# Designing a minibinder against a GrpB family protein

The target was a GrpB family protein from Microbacteriaceae, and the sequence used may cover only one domain of it. The binding site combined a floor of β-strands, neighbouring helices and loops near the N-terminus.

Target sequence: MTTPRRPDATAVELIGGVEPLEVPLHEYDERWPEVFEEHRRRILAVLPRVRVEHIGSTAVPGLAAKPIIDLVVVVDDITAEEDHLDALLAAGYVLRVREPGHRLVRTPTRDVHVHVYERGAAAIDAYLLLRDRLRSDPADRALYEGVKRELMRSRWDDMNAYADAKTAVILAIRERAAR

Starting 65-residue minibinder: QSLSKNDVSISLKEKQTVFPLDPDTFKIIWQIVLIKGGEESALNFTDKKEGEARYIEMLKEYGLL

The predicted pose of the binder on its target:
Amino acid sequence: MTTPRRPDATAVELIGGVEPLEVPLHEYDERWPEVFEEHRRRILAVLPRVRVEHIGSTAVPGLAAKPIIDLVVVVDDITAEEDHLDALLAAGYVLRVREPGHRLVRTPTRDVHVHVYERGAAAIDAYLLLRDRLRSDPADRALYEGVKRELMRSRWDDMNAYADAKTAVILAIRERAAR
Amino acid sequence: QSLSKNDVSISLKEKQTVFPLDPDTFKIIWQIVLIKGGEESALNFTDKKEGEARYIEMLKEYGLL
């Protein structure tokens, strides 16, 4: 039995407003996979049939990163919020972003980010491609870390400038991964 | 910024959204939301001045300015 499809979000809803870019890089912490697994188990306890993947820089052993765990939950229908979002909220996560094709919930302490995407969303493949390339290629991992360290040597009052500065290295890595 | 008249409302607000290529990264957008006859639509801009210019154009288009 499937939940009827509903209209998706049309605008970005941002709970808590714009937050500054102030989280510094930490050396890779071997406990990051353990934190991910704790949250994977918590999520599967309330959503037993979803796919859960560790994404972002904390998913890459040996890579310096902001100490924020990112994970993706893959659902069948992003608009069926009673089938996924409500369960995540009941599990103790809080809504941060609601936008077309995407929901972001996080721990109240803001150190674990749960990205909800619909099966087949391009973002899922993009995140996994980057993760897998950085896991398997030490040169691209070192390049990515080096770029992040250089960017963090400056103060960034413009979040978009910071994101844009990362774009070139991410696209280069993705191009090599796709060969 | 927001203006309303009759059943038309247009706002321009700063928002934060996840960068599609990297889940660690957020970007700022300037979002225009139009509500007309109970229906909502949105336009997103990564350049503040472009968003502001489009907002003024839409205010004029819908008779709010």
């Amino acid at each position: 039995m499937t939940t009827p499809r509903r209209p998706d979000a049309t605008a970005v809803e941002l709970i808590g407003g714009v937050e500054p870019l102030e989280v510094p890089l930490h050396e890779y912490d071997e406990r990051w996979p353990e934190v991910f697994e704790e949250h994977r188990r918590r999520i599967l306890a309330v959503l037993p049939r979803v796919r859960v993947e560790h994404i972002g820089s904390t998913a890459v052993p040996g890579l310096a990163a902001k100490p924020i765990i990112d994970l993706v939950v893959v659902v069948d229908d992003i608009t069926a919020e009673e089938d996924h979002l409500d369960a995540l909220l009941a599990a103790g996560y809080v809504l941060r972003v609601r936008e077309p094709g995407h929901r972001l919930v996080r721990t109240p302490t803001r150190d674990v980010h749960v990205h909800v995407y619909e099966r087949g969303a391009a973002a899922i493949d993009a995140y996994l491609l980057l993760r897998d390339r950085l896991r398997s290629d030490p040169a691209d991992r070192a390049l990515y870390e080096g770029v992040k360290r250089e960017l963090m040597r400056s103060r960034w009052d413009d979040m978009n400038a910071y994101a844009d500065a990362k774009t070139a290295v991410i696209l280069a890595i993705r191009e090599r991964a796709a060969r | 910024q927001s203006l309303s008249k009759n059943d038309v409302s247009i706002s321009l607000k700063e928002k934060q959204t996840v960068f599609p290529l990297d889940p660690d990264t957020f970007k700022i957008i300037w979002q225009i939301v139009l509500i007309k006859g109970g229906e909502e639509s949105a336009l997103n801009f990564t350049d503040k001045k472009e968003g502001e210019a489009r907002y003024i154009e839409m205010l004029k288009e819908y008779g709010l300015l």

In the starting model, the binder's second and third strands and the loop joining them made most of the contacts. All structures and outcomes here were computed, with each edit judged by its predicted interface, and none was measured. Every edit was made to the binder and compared with the parent sequence, the best design up to that point.

## Round 1: P23T

P23T ranked worse and was dropped. The binder's loop proline had nestled among target I55, G56, D70, H115 and Y127. Threonine reached all of these except G56, and neighbouring binder D24 lost its hydrogen bond to the backbone of target S57. Proline's rigid ring probably helped hold the loop in shape.

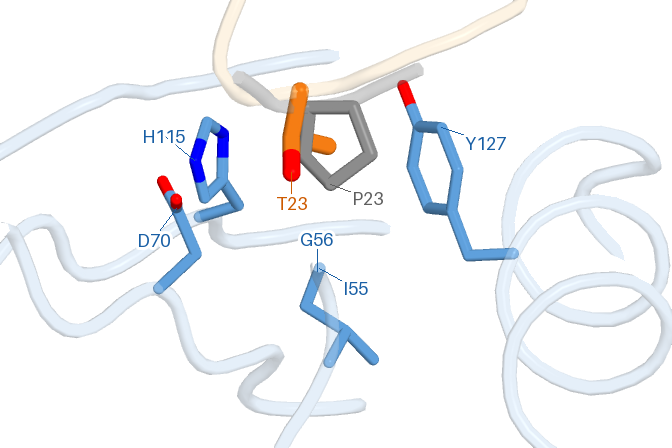
P23T beside target I55, G56, D70, H115 and Y127, with the old side chain in gray, the new one in orange and target residues in blue. Here and below, any dashes link polar atoms that lie close in one sampled model; the text follows the consensus of the predictions, so the two can differ.

## Round 2: T25L

T25L left the ranking about the same, so the parent sequence stayed. In the binder loop, threonine had touched target A163 and hydrogen-bonded to K166. Leucine gave up that bond but lay against target Y162, A163 and K166, so the added nonpolar contact may have offset the loss.

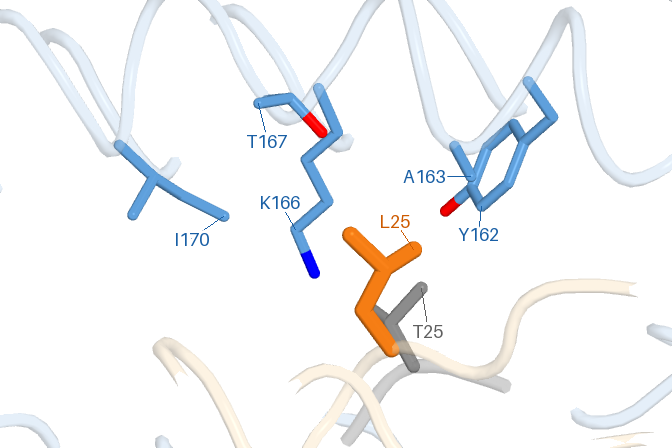
T25L near target Y162, A163, K166, T167 and I170.

## Round 3: K27I

K27I produced a better predicted binder and became the parent sequence. On the binder's third strand, lysine had rested against target N160 and A163 and formed a salt bridge with D164. Isoleucine only grazed target M159, N160 and A163, so its own contacts did not explain the gain. Its preference for strand geometry may have helped seat nearby residues: binder F19, L21 and I29 picked up contacts with target A163, T167 and V12, respectively, although other contacts were lost.

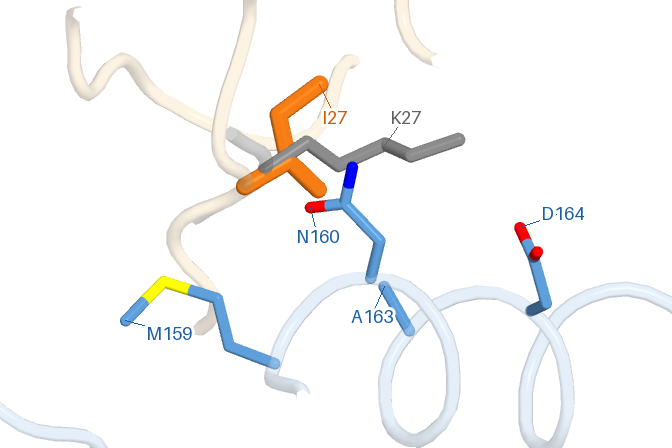
K27I with target M159, N160, A163 and D164.

## Round 4: Q16W

Q16W ranked far worse and was discarded. Glutamine, on the binder's second strand, had fitted against target L14, V18 and M159 while hydrogen-bonding to R96 and the backbone of E19. Tryptophan kept the nonpolar contacts but made neither bond. A bulky ring apparently could not stand in for the amide's polar interactions.

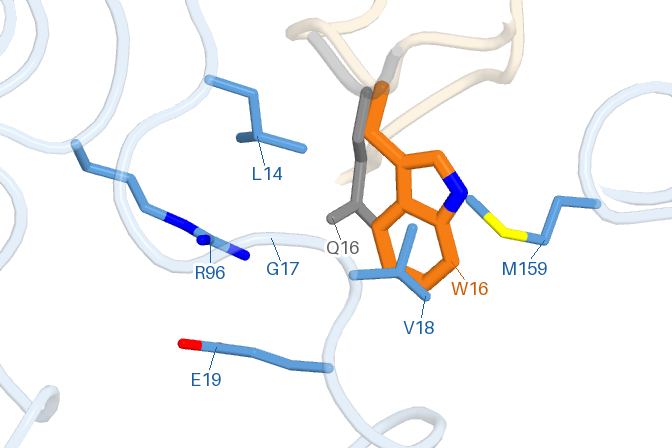
Q16W among target L14, G17, V18, E19, R96 and M159.

## Round 5: I27T

With I27T the design ranked worse, and isoleucine was retained. Both side chains merely brushed target M159, N160 and A163. Elsewhere, binder L21 lost contact with target T167, binder I29 with target V12, and binder T46 lost its backbone hydrogen bond to target N160. Threonine also branches at the β-carbon, so branching alone seemed insufficient without isoleucine's size or hydrophobicity.

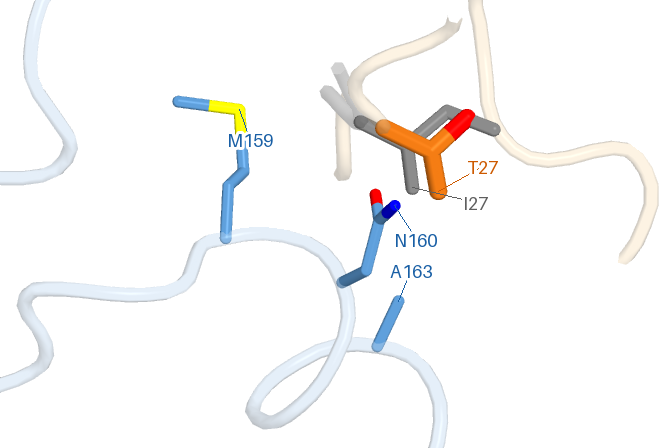
I27T next to target M159, N160 and A163.

## Round 6: Q16E

Q16E gave a poorer predicted binder and was not kept. Glutamate preserved the contact with target L14 and the bond to the E19 backbone, and it formed a salt bridge with R96. However, it no longer touched target V18 or M159. Despite the nearby arginine, this partly nonpolar spot seemed to prefer a neutral amide.

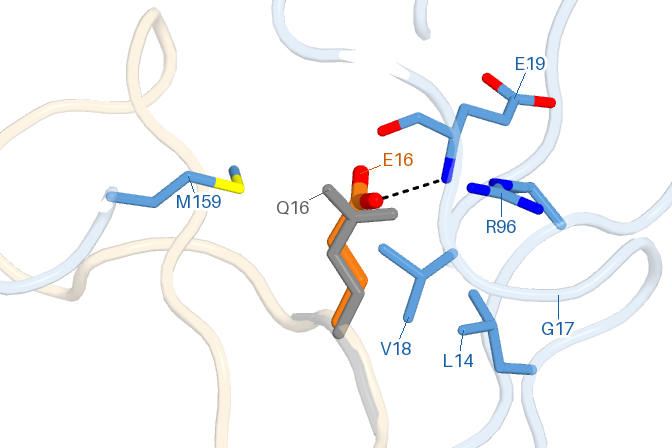
Q16E with target L14, G17, V18, E19, R96 and M159.

## Round 7: D24R and A42L

Together, D24R and A42L ranked far worse, and both were dropped. Binder D24, in the loop, had hydrogen-bonded to target S57 and K66, while A42, on the fourth strand, had touched target A11. The variant could not be placed reliably on the target. Reversed charge in the loop or crowding at the strand might have been responsible, but the edits were not tested separately.

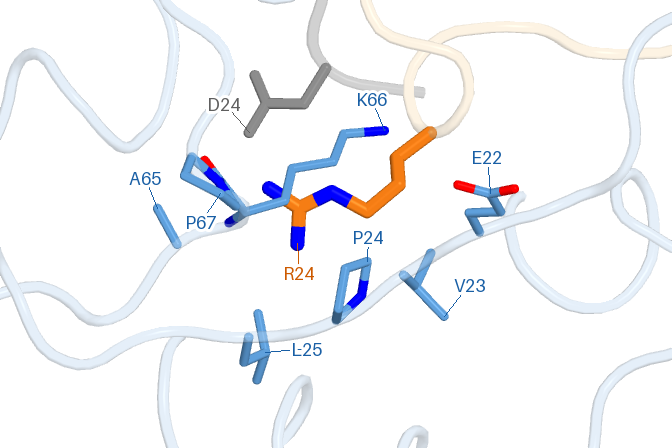
D24R, with the variant laid onto the earlier design's pose, near target E22, V23, P24, L25, A65, K66 and P67.

## Round 8: F19L

F19L made little difference to the ranking, and phenylalanine stayed. The ring, in the binder loop, had leaned on target A163, whereas leucine only skimmed target Y127, A163 and T167. Binder L21 meanwhile traded target T167 and I170 for R174. An aromatic ring did not appear essential here.

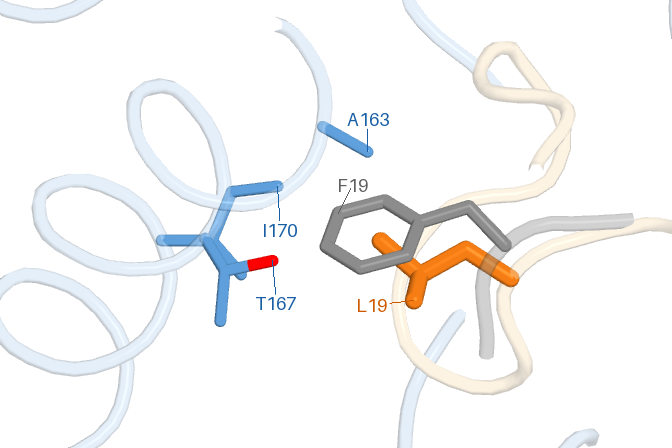
F19L beside target A163, T167 and I170.

## Round 9: V18S and T25Q

The pair V18S and T25Q yielded a much poorer predicted binder and was abandoned. On the second strand, binder V18 had sat against target H102 and H115. Binder T25 had contacted target Y162 and A163 and bonded to K166. No dependable binding arrangement emerged for the variant. Losing valine's nonpolar surface was a plausible cause, though its effect could not be separated from that of the glutamine.

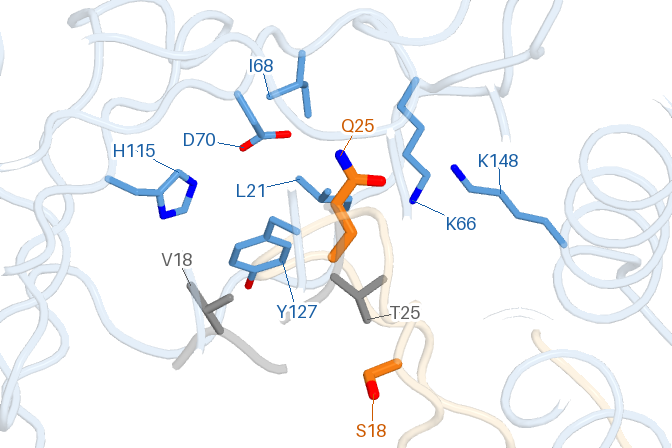
T25Q and V18S, shown with target L21, K66, I68, D70, H115, Y127 and K148.

## Round 10: L21S

L21S ranked far worse, leaving the parent sequence unchanged. The binder's loop leucine had covered a helical patch formed by target T167, I170 and L171. Serine came only into faint contact with target L130, I170, L171 and R174. This largely hydrophobic patch probably needed a nonpolar side chain long enough to reach it.

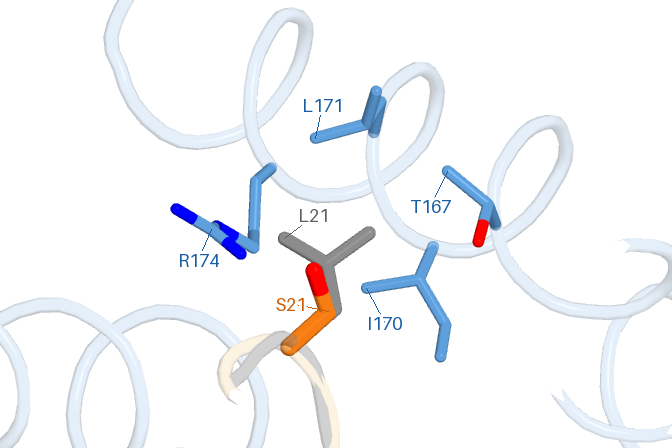
L21S facing target T167, I170, L171 and R174.

## Round 11: I28H

I28H ranked better and was carried forward. On the binder's third strand, isoleucine had contacted target V18 and M159. Histidine lay against target L21 instead, keeping the backbone hydrogen bond to target N160. Binder Q16 also shifted its contacts from target M159 to target E19 and L21. The flat ring may have let both binder residues settle more closely against this target loop.

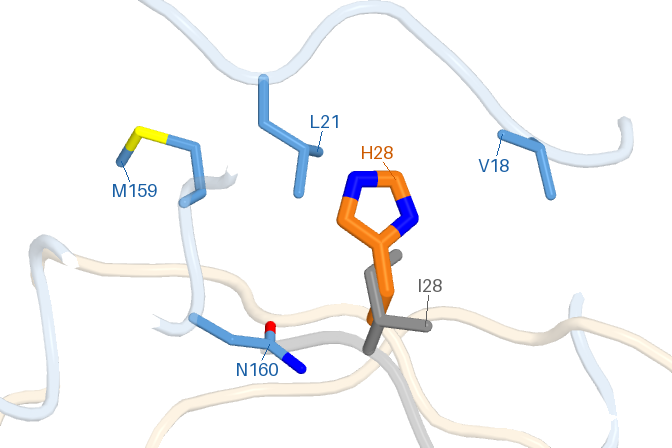
I28H among target V18, L21, M159 and N160.

## Round 12: D24E

After D24E the design ranked about the same, so aspartate remained. Both acids hydrogen-bonded to the side chain and backbone of target S57. Glutamate lost the contact with target G56, but it avoided the like charge of target D70, made a backbone bond to K66 and formed salt bridges with K148 and K166. These apparent gains brought no clear benefit, suggesting that either acid could serve.

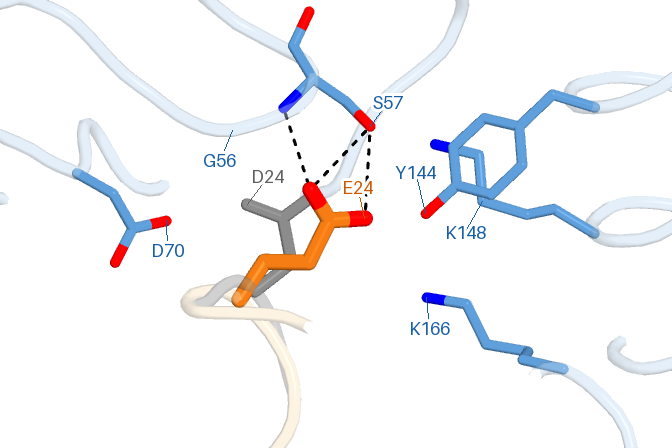
D24E with target G56, S57, D70, Y144, K148 and K166.

## Round 13: I27L

I27L was a poorer predicted binder and was set aside. Isoleucine and leucine both touched target N160, and the contacts offered no explanation for the decline. Considered alongside lysine and threonine, the result suggested that this strand position benefited from hydrophobicity and β-branching together.

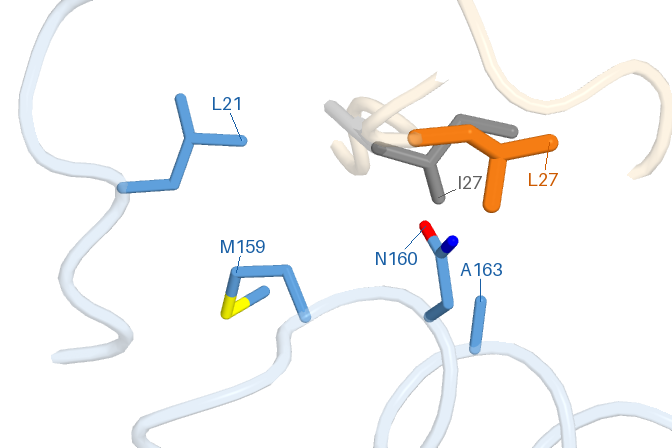
I27L near target L21, M159, N160 and A163.

## Round 14: E40Q

E40Q ranked level with the parent sequence and was not adopted. From the binder's fourth strand, glutamate and glutamine each hydrogen-bonded to target T10. The negative charge seemed dispensable for that interaction.

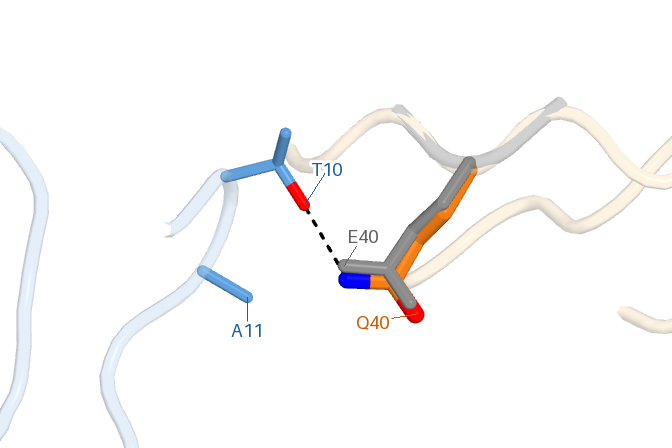
E40Q beside target T10 and A11.

## Round 15: T25D and N44R

Combining T25D and N44R gave a better predicted binder, and both entered the parent sequence. Binder T25 had touched target Y162 and hydrogen-bonded to K166. Aspartate kept the Y162 contact and formed salt bridges with target K66 and K166. On the fourth strand, binder N44 had lacked a steady partner, whereas arginine paired with target E99. Binder D24 also gained interactions with target Y144 and K148. Better charge matching was a likely reason, but neither edit could be credited alone.

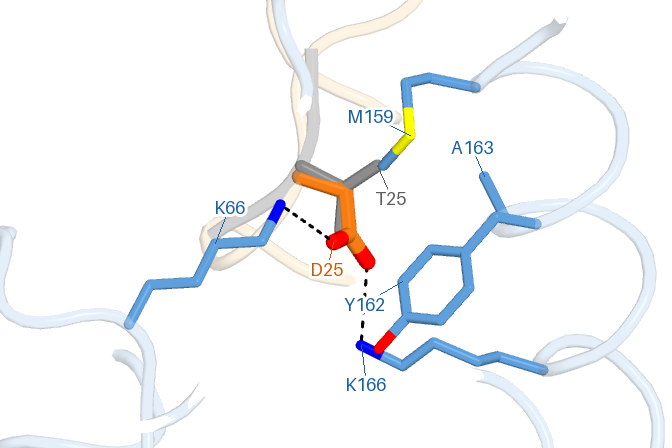
T25D with target K66, M159, Y162, A163 and K166.

## Round 16: Q16I

Q16I ranked far worse, and glutamine was kept. It had been surrounded by target L14, V18, E19 and L21, with hydrogen bonds to R96 and the E19 backbone. The isoleucine variant had no trustworthy modelled position, so its contacts could not be assessed. Its side chain cannot hydrogen-bond, and the result fitted the apparent need for a neutral amide here.

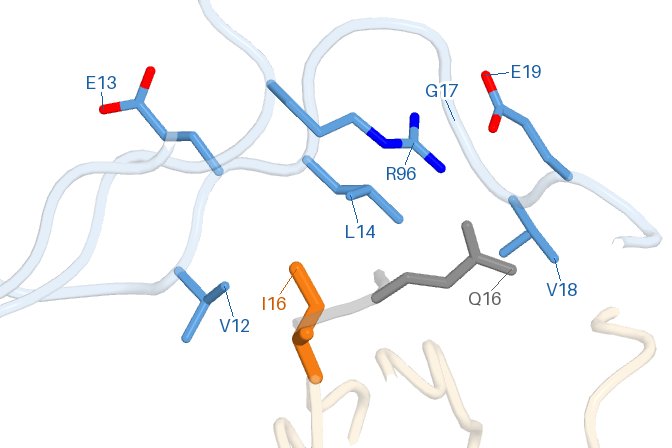
Q16I among target V12, E13, L14, G17, V18, E19 and R96.

## The resulting design

The best design carried T25D, K27I, I28H and N44R. It ranked far better than the starting sequence, and its interface was predicted with confidence.

Final sequence: QSLSKNDVSISLKEKQTVFPLDPDDFIHIWQIVLIKGGEESALRFTDKKEGEARYIEMLKEYGLL

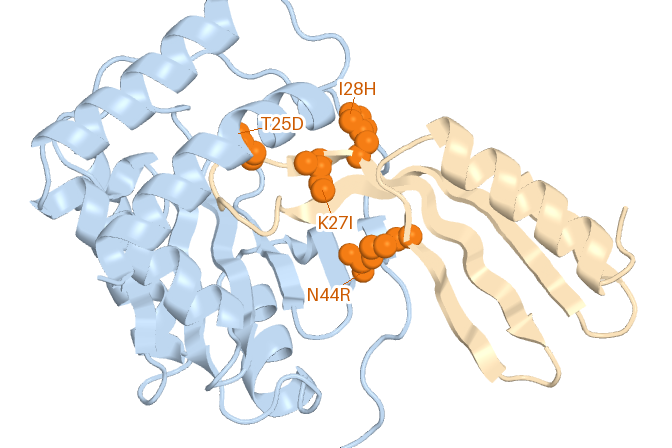
The whole final complex, with the target in pale blue, the binder in pale orange and side chains that differ from the start as orange spheres.

## What this target wants from a binder

The predictions favored a neutral amide at binder position 16, bonding to target R96 and the E19 backbone, and a substantial nonpolar side chain at binder position 21, covering target T167, I170 and L171. They preferred proline at binder position 23, against target I55 and Y127. On the binder's third strand, they favored isoleucine at 27 and histidine at 28, the latter beside target L21.

The modelled binder loop suited acidic residues, with D22, D24 and D25 facing a region that included target K66, K148 and K166. The support for D25 was shared with binder R44, which paired with target E99. Binder positions 19 and 40 tolerated conservative edits, as did the swap between acids at 24.

The predictions argued against tryptophan, isoleucine or glutamate at binder position 16, serine at 21, threonine at 23, and lysine, threonine or leucine at 27. They also strongly disfavored D24R with A42L and V18S with T25Q, although the responsible edit in each pair remained unknown.